Researcher: The starting design is an antibody Fv against 4-amino-4-deoxychorismate lyase from Cytophagales.

Target: MSQLIETIRVQKGEFYHLSYHEQRMQRVWKGLFNISPPWSLQEVLSKTSVPLNGLYKCRLTYDTKVKDVAFEPYEPRRVGSLKMIYNDTISYDHKFKDRTVLNELFSQRGDKDDVLIIKNKLVTDTSYANILFRKGSEWFTPSSCLLQGTTRQRLIDEKKIKVEEISVDMITSFESFRIINSMLLDEAPEITVGHIIN

Starting design: VH: QVQLQESGPGLVEPSGTLSLTCAVSGGSISGRYEWTWVRQTPGTGLEWIGEILNEELPYYNPSLKSRVTISVDKSKNQFSLKLSSVIAADTAAYYCARINGIVYRIDYWGQGTLVTVSS VL: DIQMTQSPSSLSASVGDRVSITCRASQNIEHYLNWYQQKPGKAPKLLINAAKKRPSGVPSRVSGSGSGTDFTLTISSLQSEDFATYYCQQDEDDPWTFGQGTKVEIK

A model of the two together, with the target as the first chain:
């Protein structure tokens, strides 16, 4: 049975955006187990000793059972450059604990900070984040993302970003990019698209 | 308090079907728990047979999968084990149990029932 | 299947003794290891989960250690109620598998 991960931001003892993590879990349960989850994140997390000071990554590992809840101090890592990597066969529709395929692509980054995965000529994700592109005052995210990230969905719902089909050829028509995930939220630096390297 | 009690025939003929029922009291069988069967023999020790989640999603030990069925009878608040084509090696104490998926452990066991496959 | 090997198969000990039981997994199971105690005619009872965690009601003299492939259950000062058979069990992957047991007998 495949194991899944939820990575939840914890700051000063507070869990961030739990409803979006609940929604992603419901998609996993419907897609992989064909039933609704029998427990909630709130129930699971209420039984943990939450670190009250600082910034932590809460990692929930689960299949039909909660396998582990771990808290790790989180220090944001800066990503300022991306290496484009082409892969037409990758699939990562759920946040699986097994990241072998993503780790193999990440290892091809060379001297860049991460990879930008291109599938069937369309922009998808980095190895661990969704991506946003800016044109003027507007922000866009690829419709062809590999993983439906919780921050991605929240920003769509808040009408802060627009979903668009973004081909590899369109990258230079944007001014900048920003990576997003549950830990970075939308707070990562804005980087010019010239730092996305073929 | 949740209590679990196995019942069924203690003697089964070779090639027959072992059929056990676990009655659940002090709680509902429907909902968020998994319901499991474990057996114990002097020769093989403890062996997980399988489990069922939400009366719909069974998982079986591959060694027994071709012969085993676990099912839920929600109206009687019971779950059951059927093991077909039994042999002498299926002689064991059979336990039903509940798995709490939130804390990832068995939290209630039945008392166990001995089933003998007569030769 | 993940094979679980316990050592020793049996031991004799007296009240007050310190005993250790080891369990080796055939592959890395991280911390996904449980220890059970079973007395004659009774169902197994969970003593340790996640290699080291002691459920409420389990006395502090019982402890677990290890990770990866090698695990140890230790009872620091045996009491009369500790004479039983002990099993390790992995829950990292299906099927769940158990060690063959260690019988702790009164000397």
């Amino acid at each position: 049975m495949s194991q899944l991960i939820e990575t939840i931001r914890v700051q000063k003892g507070e869990f961030y955006h739990l409803s979006y993590h609940e929604q992603r879990m419901q998609r996993v349960w419907k897609g992989l187990f064909n039933i609704s989850p029998p427990w909630s994140l709130q129930e699971v997390l209420s039984k943990t000793s939450v670190p009250l000071n600082g910034l932590y990554k809460c990692r929930l590992t689960y299949d039909t059972k909660v396998k582990d809840v771990a808290f790790e101090p989180y220090e944001p890592r800066r990503v300022g450059s991306l290496k484009m990597i082409y892969n037409d066969t990758i699939s990562y529709d759920h946040k699986f604990k097994d990241r072998t395929v993503l780790n193999e692509l990440f290892s091809q980054r060379g001297d860049k900070d991460d990879v930008l995965i291109i599938k069937n000529k369309l922009v998808t994700d980095t190895s661990y984040a969704n991506i946003l592109f800016r044109k003027g005052s507007e922000w866009f995210t690829p419709s062809s993302c590999l993983l439906q990230g919780t921050t991605r969905q929240r920003l769509i719902d808040e009408k802060k970003i627009k979903v668009e089909e973004i081909s590899v050829d369109m990258i230079t028509s944007f001014e900048s990019f920003r990576i997003i995930n549950s830990m970075l939220l939308d707070e990562a630096p804005e980087i010019t698209v010239g730092h996305i390297i073929n | 308090q949740v209590q679990l009690q196995e019942s069924g025939p203690g003697l089964v003929e070779p090639s027959g079907t072992l059929s056990l029922t676990c009655a659940v009291s002090g709680g509902s069988i429907s909902g968020r728990y998994e319901w499991t069967w474990v057996r114990q023999t002097p020769g093989t020790g403890l062996e997980w047979i399988g489990e069922i989640l939400n009366e719909e999603l069974p998982y079986y030990n591959p060694s027994l999968k071709s012969r085993v069925t676990i099912s839920v009878d929600k109206s009687k608040n019971q779950f059951s084990l059927k093991l077909s084509s039994v042999i002498a090696a299926d002689t064991a104490a059979y336990y039903c149990a509940r798995i709490n998926g939130i804390v990832y452990r068995i939290d209630y066991w039945g008392q166990g029932t001995l089933v003998t496959v007569s030769s | 299947d993940i094979q679980m090997t316990q050592s020793p198969s049996s031991l004799s000990a007296s009240v007050g003794d310190r005993v250790s039981i080891t369990c080796r997994a055939s592959q890395n199971i991280e911390h996904y290891l449980n220890w059970y105690q079973q007395k004659p005619g009774k169902a197994p009872k969970l003593l340790i989960n996640a290699a080291k965690k002691r459920p409420s009601g389990v006395p502090s003299r019982v402890s677990g250690s290890g990770s990866g492939t090698d695990f140890t259950l230790t009872i620091s000062s045996l009491q009369s109620e500790d004479f039983a058979t002990y099993y390790c069990q992995q829950d990292e992957d299906d099927p769940w598998t158990f060690g063959q047991g260690t019988k702790v007998e009164i000397k």

How does it sit?

Modeller: All structures and binding outcomes here are computed, with nothing measured. Numbering runs sequentially along each chain. The target's loop residue K65 forms salt bridges with heavy-chain E34 and E51 and touches heavy-chain I99 and Y104. Heavy-chain L53, L57 and I102 cover nonpolar target residues including W29, I35, P38 and W39. The light chain reaches target Q3, K67 and K97.

Researcher: If the starting design, our first parent, acquires heavy-chain E34Y, which way does binding move?

Modeller: Sharply downward, the prediction says. In CDR-H1, E34 hydrogen-bonds to target T64 and pairs with K65. Tyrosine is bulkier and uncharged, but this design has no reliable pose, so the cause is uncertain.

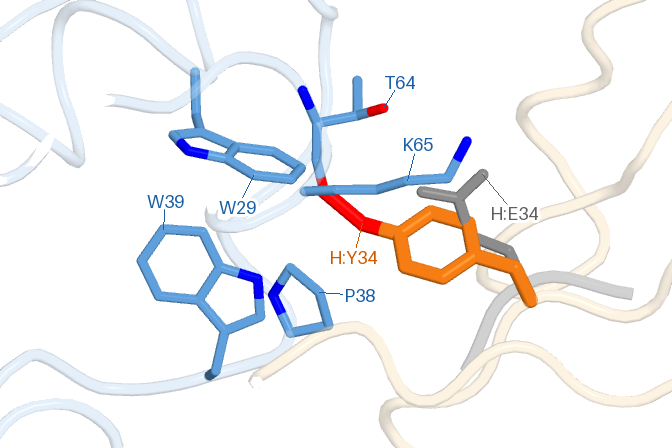
Heavy-chain E34Y near target T64 and K65, with the old side chain gray, the new one orange and target residues blue. Throughout, dashed lines are the polar contacts of just the one model drawn; a bond that most other predictions lack is treated as absent in the text.

Researcher: What would you expect from heavy-chain Y104N?

Modeller: Much stronger predicted binding, making this the parent. The CDR-H3 tyrosine lies against target K65 and K67 and hydrogen-bonds to K67, while asparagine keeps only the K65 contact. Lost contacts don't explain a gain, though a smaller side chain may fit more easily between the lysines.

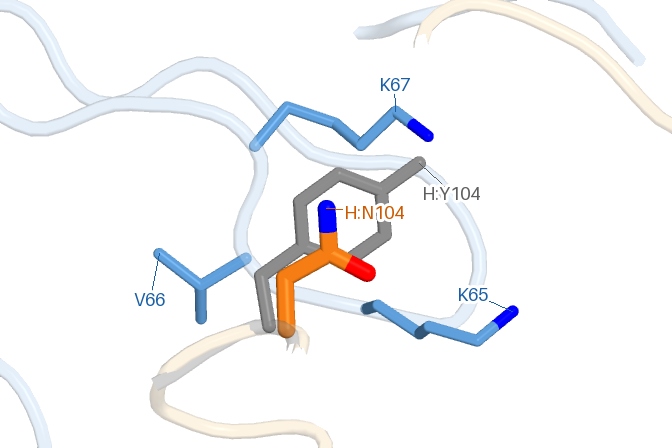
Heavy-chain Y104N with target K65, V66 and K67.

Researcher: What do heavy-chain G101R and I102L together do to the complex?

Modeller: They are predicted to weaken it greatly. In the parent's CDR-H3, G101 makes a backbone-to-backbone hydrogen bond with target V66, and I102 rests on W39, V44 and K47. No dependable pose remains. Arginine may crowd the backbone pairing, or leucine's different branching may fit poorly; the two cannot be separated.

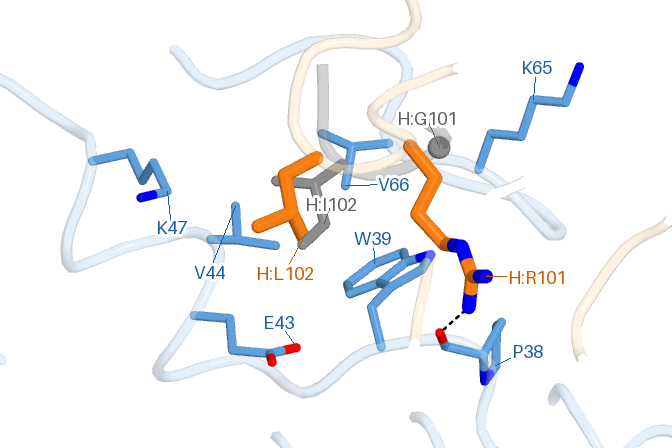
Heavy-chain G101R and I102L near target W39, V44, K47 and V66.

Researcher: Is the design with heavy-chain R32L and E34A predicted to bind more strongly?

Modeller: No, far more weakly, and its placement is uncertain. The pair removes two CDR-H1 salt bridges, R32 to target E43 and E34 to target K65. Neither leucine nor alanine can replace a charge pair, but the blame cannot be divided.

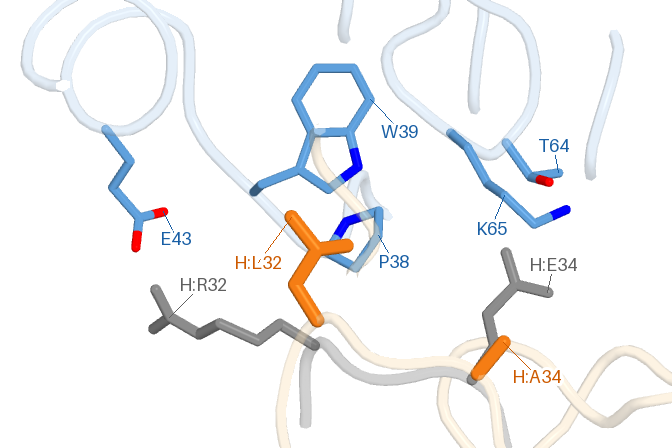
Heavy-chain R32L and E34A laid onto the parent's pose, near target E43, T64 and K65.

Researcher: Is heavy-chain E34Y with light-chain Y32F better, worse or a tie?

Modeller: A predicted tie, so the parent stays. Heavy-chain Y34 gives up the salt bridge but lies against target T64 and K65, hydrogen-bonding to the T64 backbone. Light-chain F32 keeps the tyrosine's contact with target K67 and adds D68. Heavy-chain L53 loses target T64, and light-chain D91 loses its bond to K67. So tyrosine can fit at 34, although either heavy-chain N104 or light-chain F32 could explain the contrast with the first design.

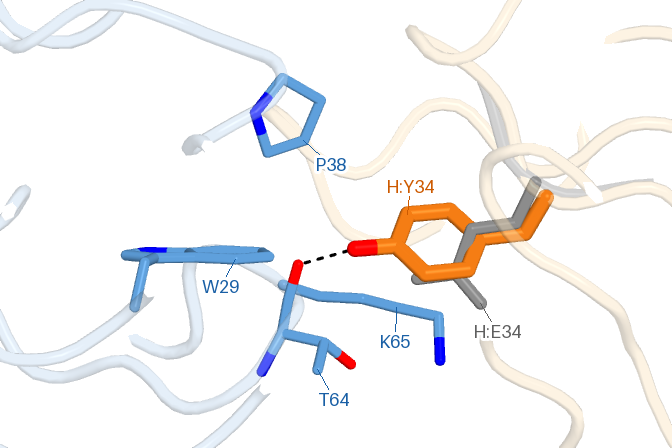
Heavy-chain E34Y with target W29, P38, T64 and K65.

Researcher: Briefly, what is the expected effect of heavy-chain I102F with light-chain Y32F?

Modeller: It is expected to diminish binding greatly. Heavy-chain F102 still touches target W39 and K47 but trades V44 for E43. Light-chain F32 again adds target D68, and light-chain E92 gains a salt bridge to K97. I suspect the flat ring fits the helix surface at V44 less well than isoleucine, but neither substitution appears alone.

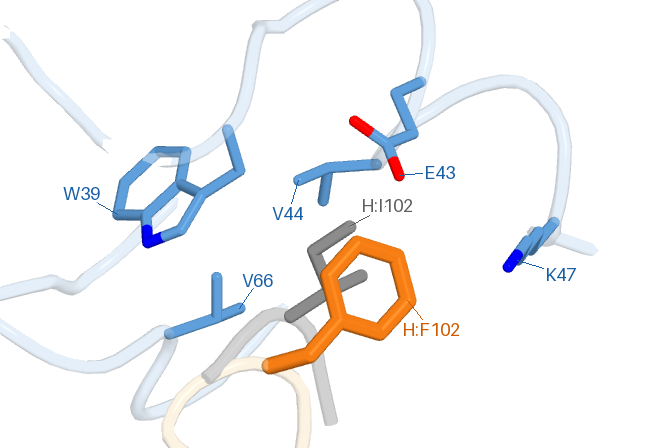
Heavy-chain I102F with target W39, E43, V44 and K47.

Researcher: Suppose the parent takes heavy-chain L57W. Which way does binding go?

Modeller: Most likely far downward. This CDR-H2 leucine makes a nonpolar contact with target I35, and with tryptophan the complex has no trustworthy pose. Both are hydrophobic, so the size of the ring is a plausible problem.

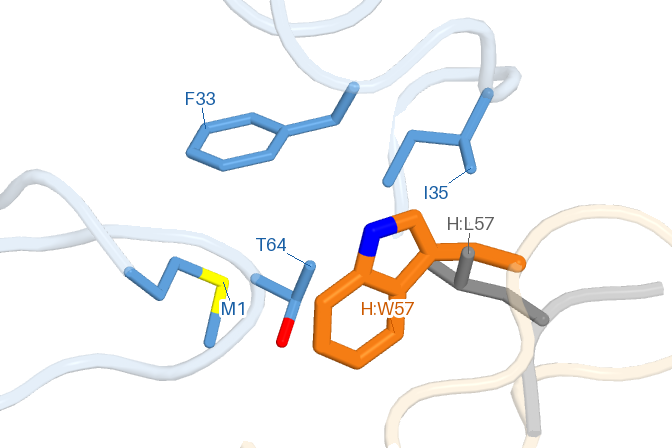
Heavy-chain L57W near target F33, I35 and T64.

Researcher: What should heavy-chain R32D do to binding strength?

Modeller: Probably weaken it severely. Arginine pairs with E43 on a target helix, whereas aspartate is shorter and shares that glutamate's charge. Repulsion is only an inference, since no clear pose emerges, but both designs lacking R32 fare badly.

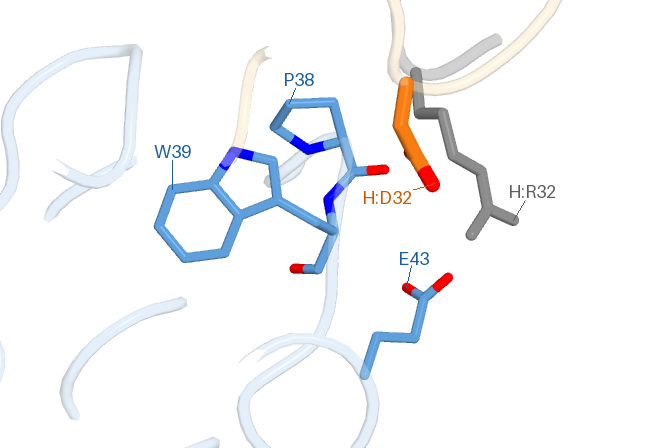
Heavy-chain R32D laid onto the parent's pose, near target P38, W39 and E43.

Researcher: What does heavy-chain E34F do to the complex?

Modeller: It strengthens it in the prediction and becomes the parent. Glutamate's hydrogen bond and salt bridge give way to a ring against target T64 and K65, while heavy-chain L53 loses T64. Lysine has a long hydrocarbon stem that a ring can cover, and heavy-chain E51 still pairs with its charge. Phenylalanine may suit this spot better than tyrosine because it has no hydroxyl to accommodate.

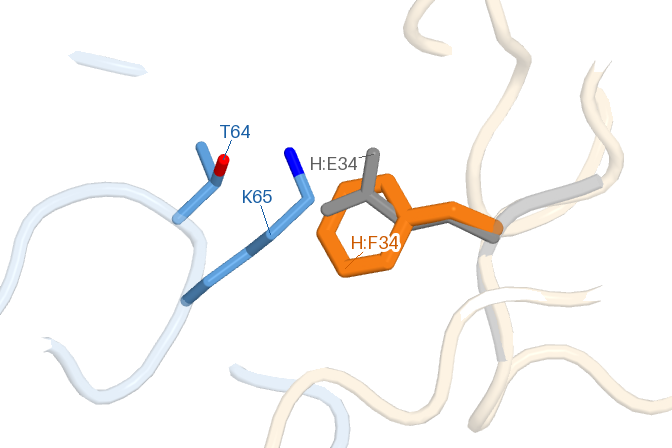
Heavy-chain E34F with target T64 and K65.

Researcher: Is the design with heavy-chain Y59F and G101P predicted to bind more strongly?

Modeller: Yes, it appears to, and both carry forward. In CDR-H2, F59 keeps target T64 and exchanges M1 for F33. P101 preserves the backbone bond to target V66 and adds contacts with P38, W39 and K65. Heavy-chain L57 shifts from target I35 to F33, and L53 also leaves I35. Heavy-chain I102 gains target E43, and light-chain E92 gains a hydrogen bond to Q3. Proline may stiffen the loop while phenylalanine favors a nonpolar patch, but neither earns the credit alone.

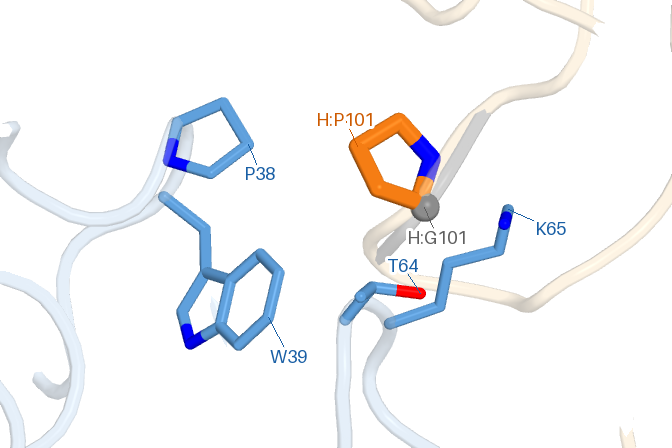
Heavy-chain G101P with target P38, W39, T64 and K65.

Researcher: How would you tag heavy-chain P101L: better, worse or tie?

Modeller: Much worse, as modelled. Leucine touches the same target residues and keeps the V66 bond. Light-chain W96 gains target K65, while light-chain E92 loses a hydrogen bond to Q3. These contacts hardly explain so large a drop. Proline's compactness or backbone restraint may matter, which would also fit the poor showing of the arginine design.

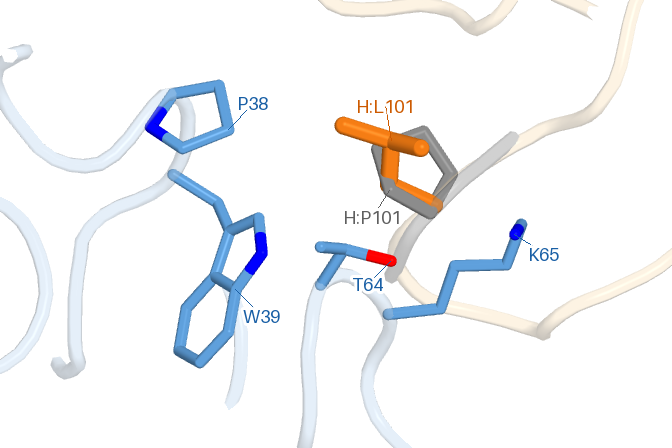
Heavy-chain P101L with target P38, W39, T64 and K65.

Researcher: In short, what is expected of heavy-chain F34A?

Modeller: Diminished binding is expected. Alanine makes no lasting target contact where the ring covered T64 and K65. Heavy-chain L53, N54 and L57 pick up target T64, P38 and I35 respectively, apparently without compensating. That suggests the ring contributes something beyond removing the original glutamate.

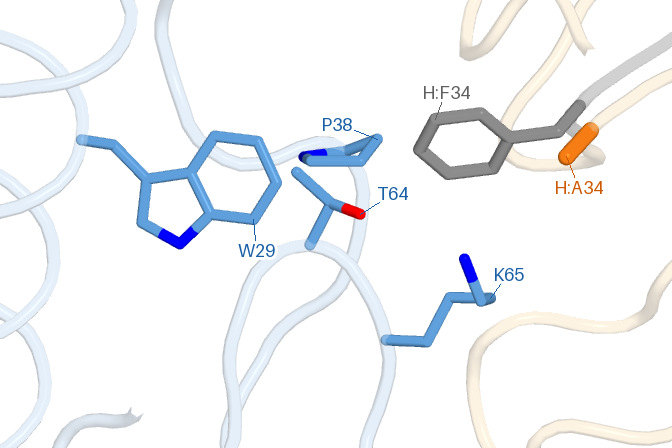
Heavy-chain F34A with target W29, P38, T64 and K65.

Researcher: If the parent gains heavy-chain G31R, where does binding move?

Modeller: Probably nowhere, and the parent stays. Glycine and arginine alike only graze target P38, although heavy-chain N54 gains a contact with I35. This CDR-H1 position seems too peripheral for the new charge to find a partner.

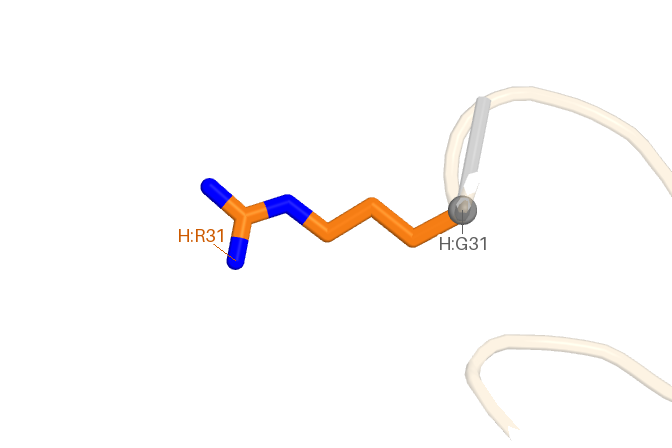
Heavy-chain G31R, with no target residue close enough to draw.

Researcher: What do you expect heavy-chain N100D to do?

Modeller: Probably nothing to predicted binding, so it is not kept. Neither side chain holds a contact with the target, despite lying in CDR-H3. Heavy-chain R32 comes near the like-charged target K47, and light-chain E92 loses a hydrogen bond to Q3, without evident cost.

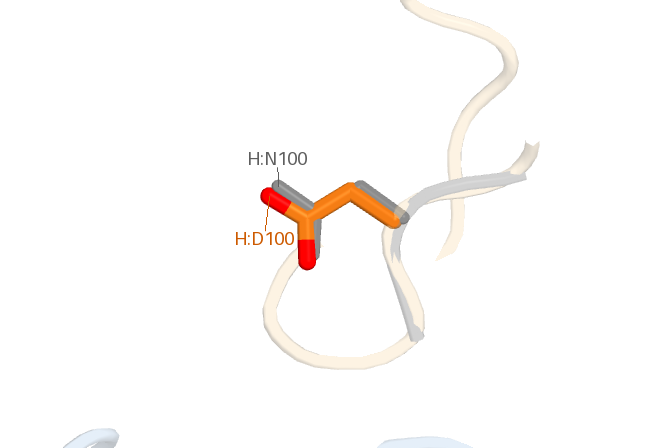
Heavy-chain N100D, with no target residue close enough to draw.

Researcher: What does heavy-chain V103E do to the strength of the complex?

Modeller: Nothing notable in the prediction, leaving the parent in place. This CDR-H3 valine brushes target V66, and glutamate instead brushes K47. The charges are complementary, but no salt bridge forms.

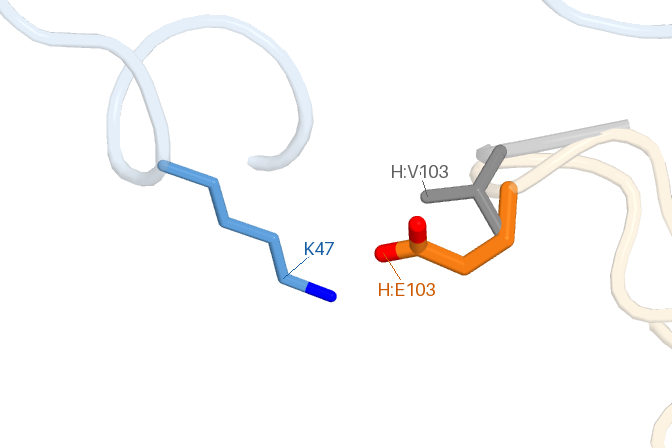
Heavy-chain V103E with target K47.

Researcher: Is heavy-chain N54L predicted to bind more strongly?

Modeller: No, it appears comparable and is set aside. The CDR-H2 asparagine has no persistent target contact, and leucine only just reaches I35, probably burying little surface. Light-chain E92 again loses a hydrogen bond to target Q3.

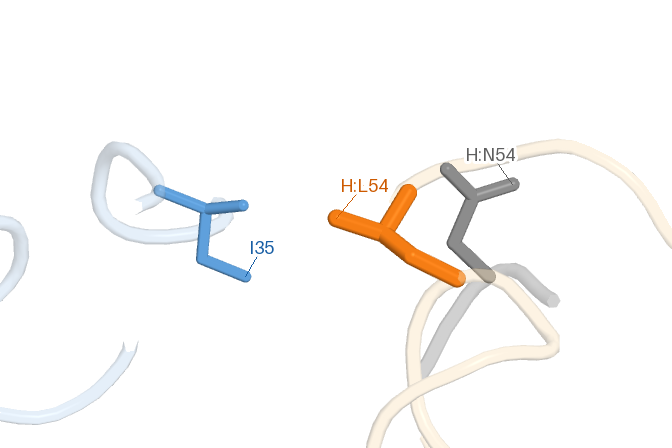
Heavy-chain N54L with target I35.

Researcher: And heavy-chain N54L with light-chain H31K: better, worse or tie?

Modeller: A predicted tie, so neither is kept. Heavy-chain L54 again skims target I35, and heavy-chain F34 gains P38. In CDR-L1, lysine turns histidine's faint contact with target D68 into a salt bridge. Since N54L alone also ties, that bridge seems to add little, perhaps because water competes for charges at the edge of an interface.

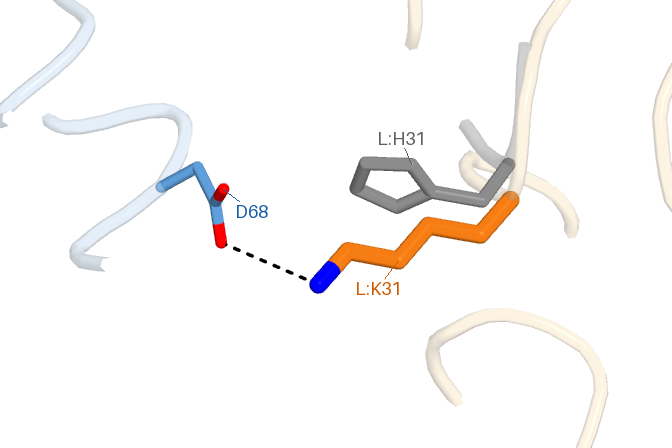
Light-chain H31K with target D68.

Researcher: Which design is best overall?

Modeller: The one with heavy-chain E34F, Y59F, G101P and Y104N and the original light chain. It has a confidently modelled interface and is predicted to bind far better than the start.

Final design: VH: QVQLQESGPGLVEPSGTLSLTCAVSGGSISGRYFWTWVRQTPGTGLEWIGEILNEELPFYNPSLKSRVTISVDKSKNQFSLKLSSVIAADTAAYYCARINPIVNRIDYWGQGTLVTVSS VL: DIQMTQSPSSLSASVGDRVSITCRASQNIEHYLNWYQQKPGKAPKLLINAAKKRPSGVPSRVSGSGSGTDFTLTISSLQSEDFATYYCQQDEDDPWTFGQGTKVEIK

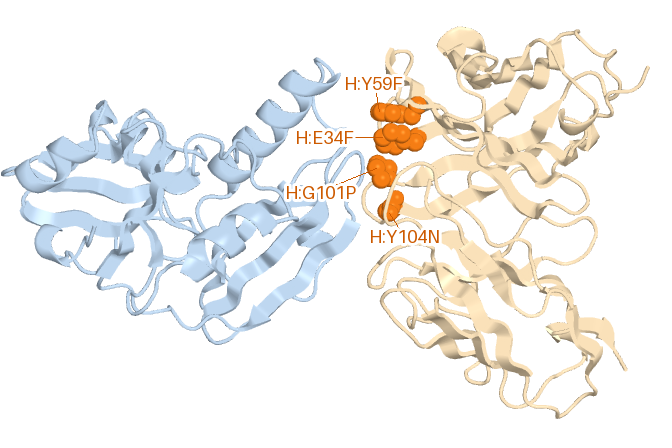
The final complex, with the target pale blue, the binder pale orange and side chains that differ from the start as orange spheres.

Researcher: What does this target want from a binder?

Modeller: The predictions favor surrounding target T64 and K65, with phenylalanine at heavy-chain 34, E51 supplying the countercharge and small, polar asparagine at 104. They favor compact proline at heavy-chain 101, whose backbone pairs with target V66, along with phenylalanine at 59 against target F33. Heavy-chain 32 is best left as arginine for target E43, and 57 and 102 as medium-sized aliphatic residues. Light-chain E30, Y32, D91 and E92 hold target K97, K67 and Q3.

The predictions argue against aspartate at heavy-chain 32, alanine at 34, tryptophan at 57 and leucine at 101, and less certainly against arginine at 101 or replacing I102. Extra charge or hydrophobic surface at the periphery brings no predicted gain.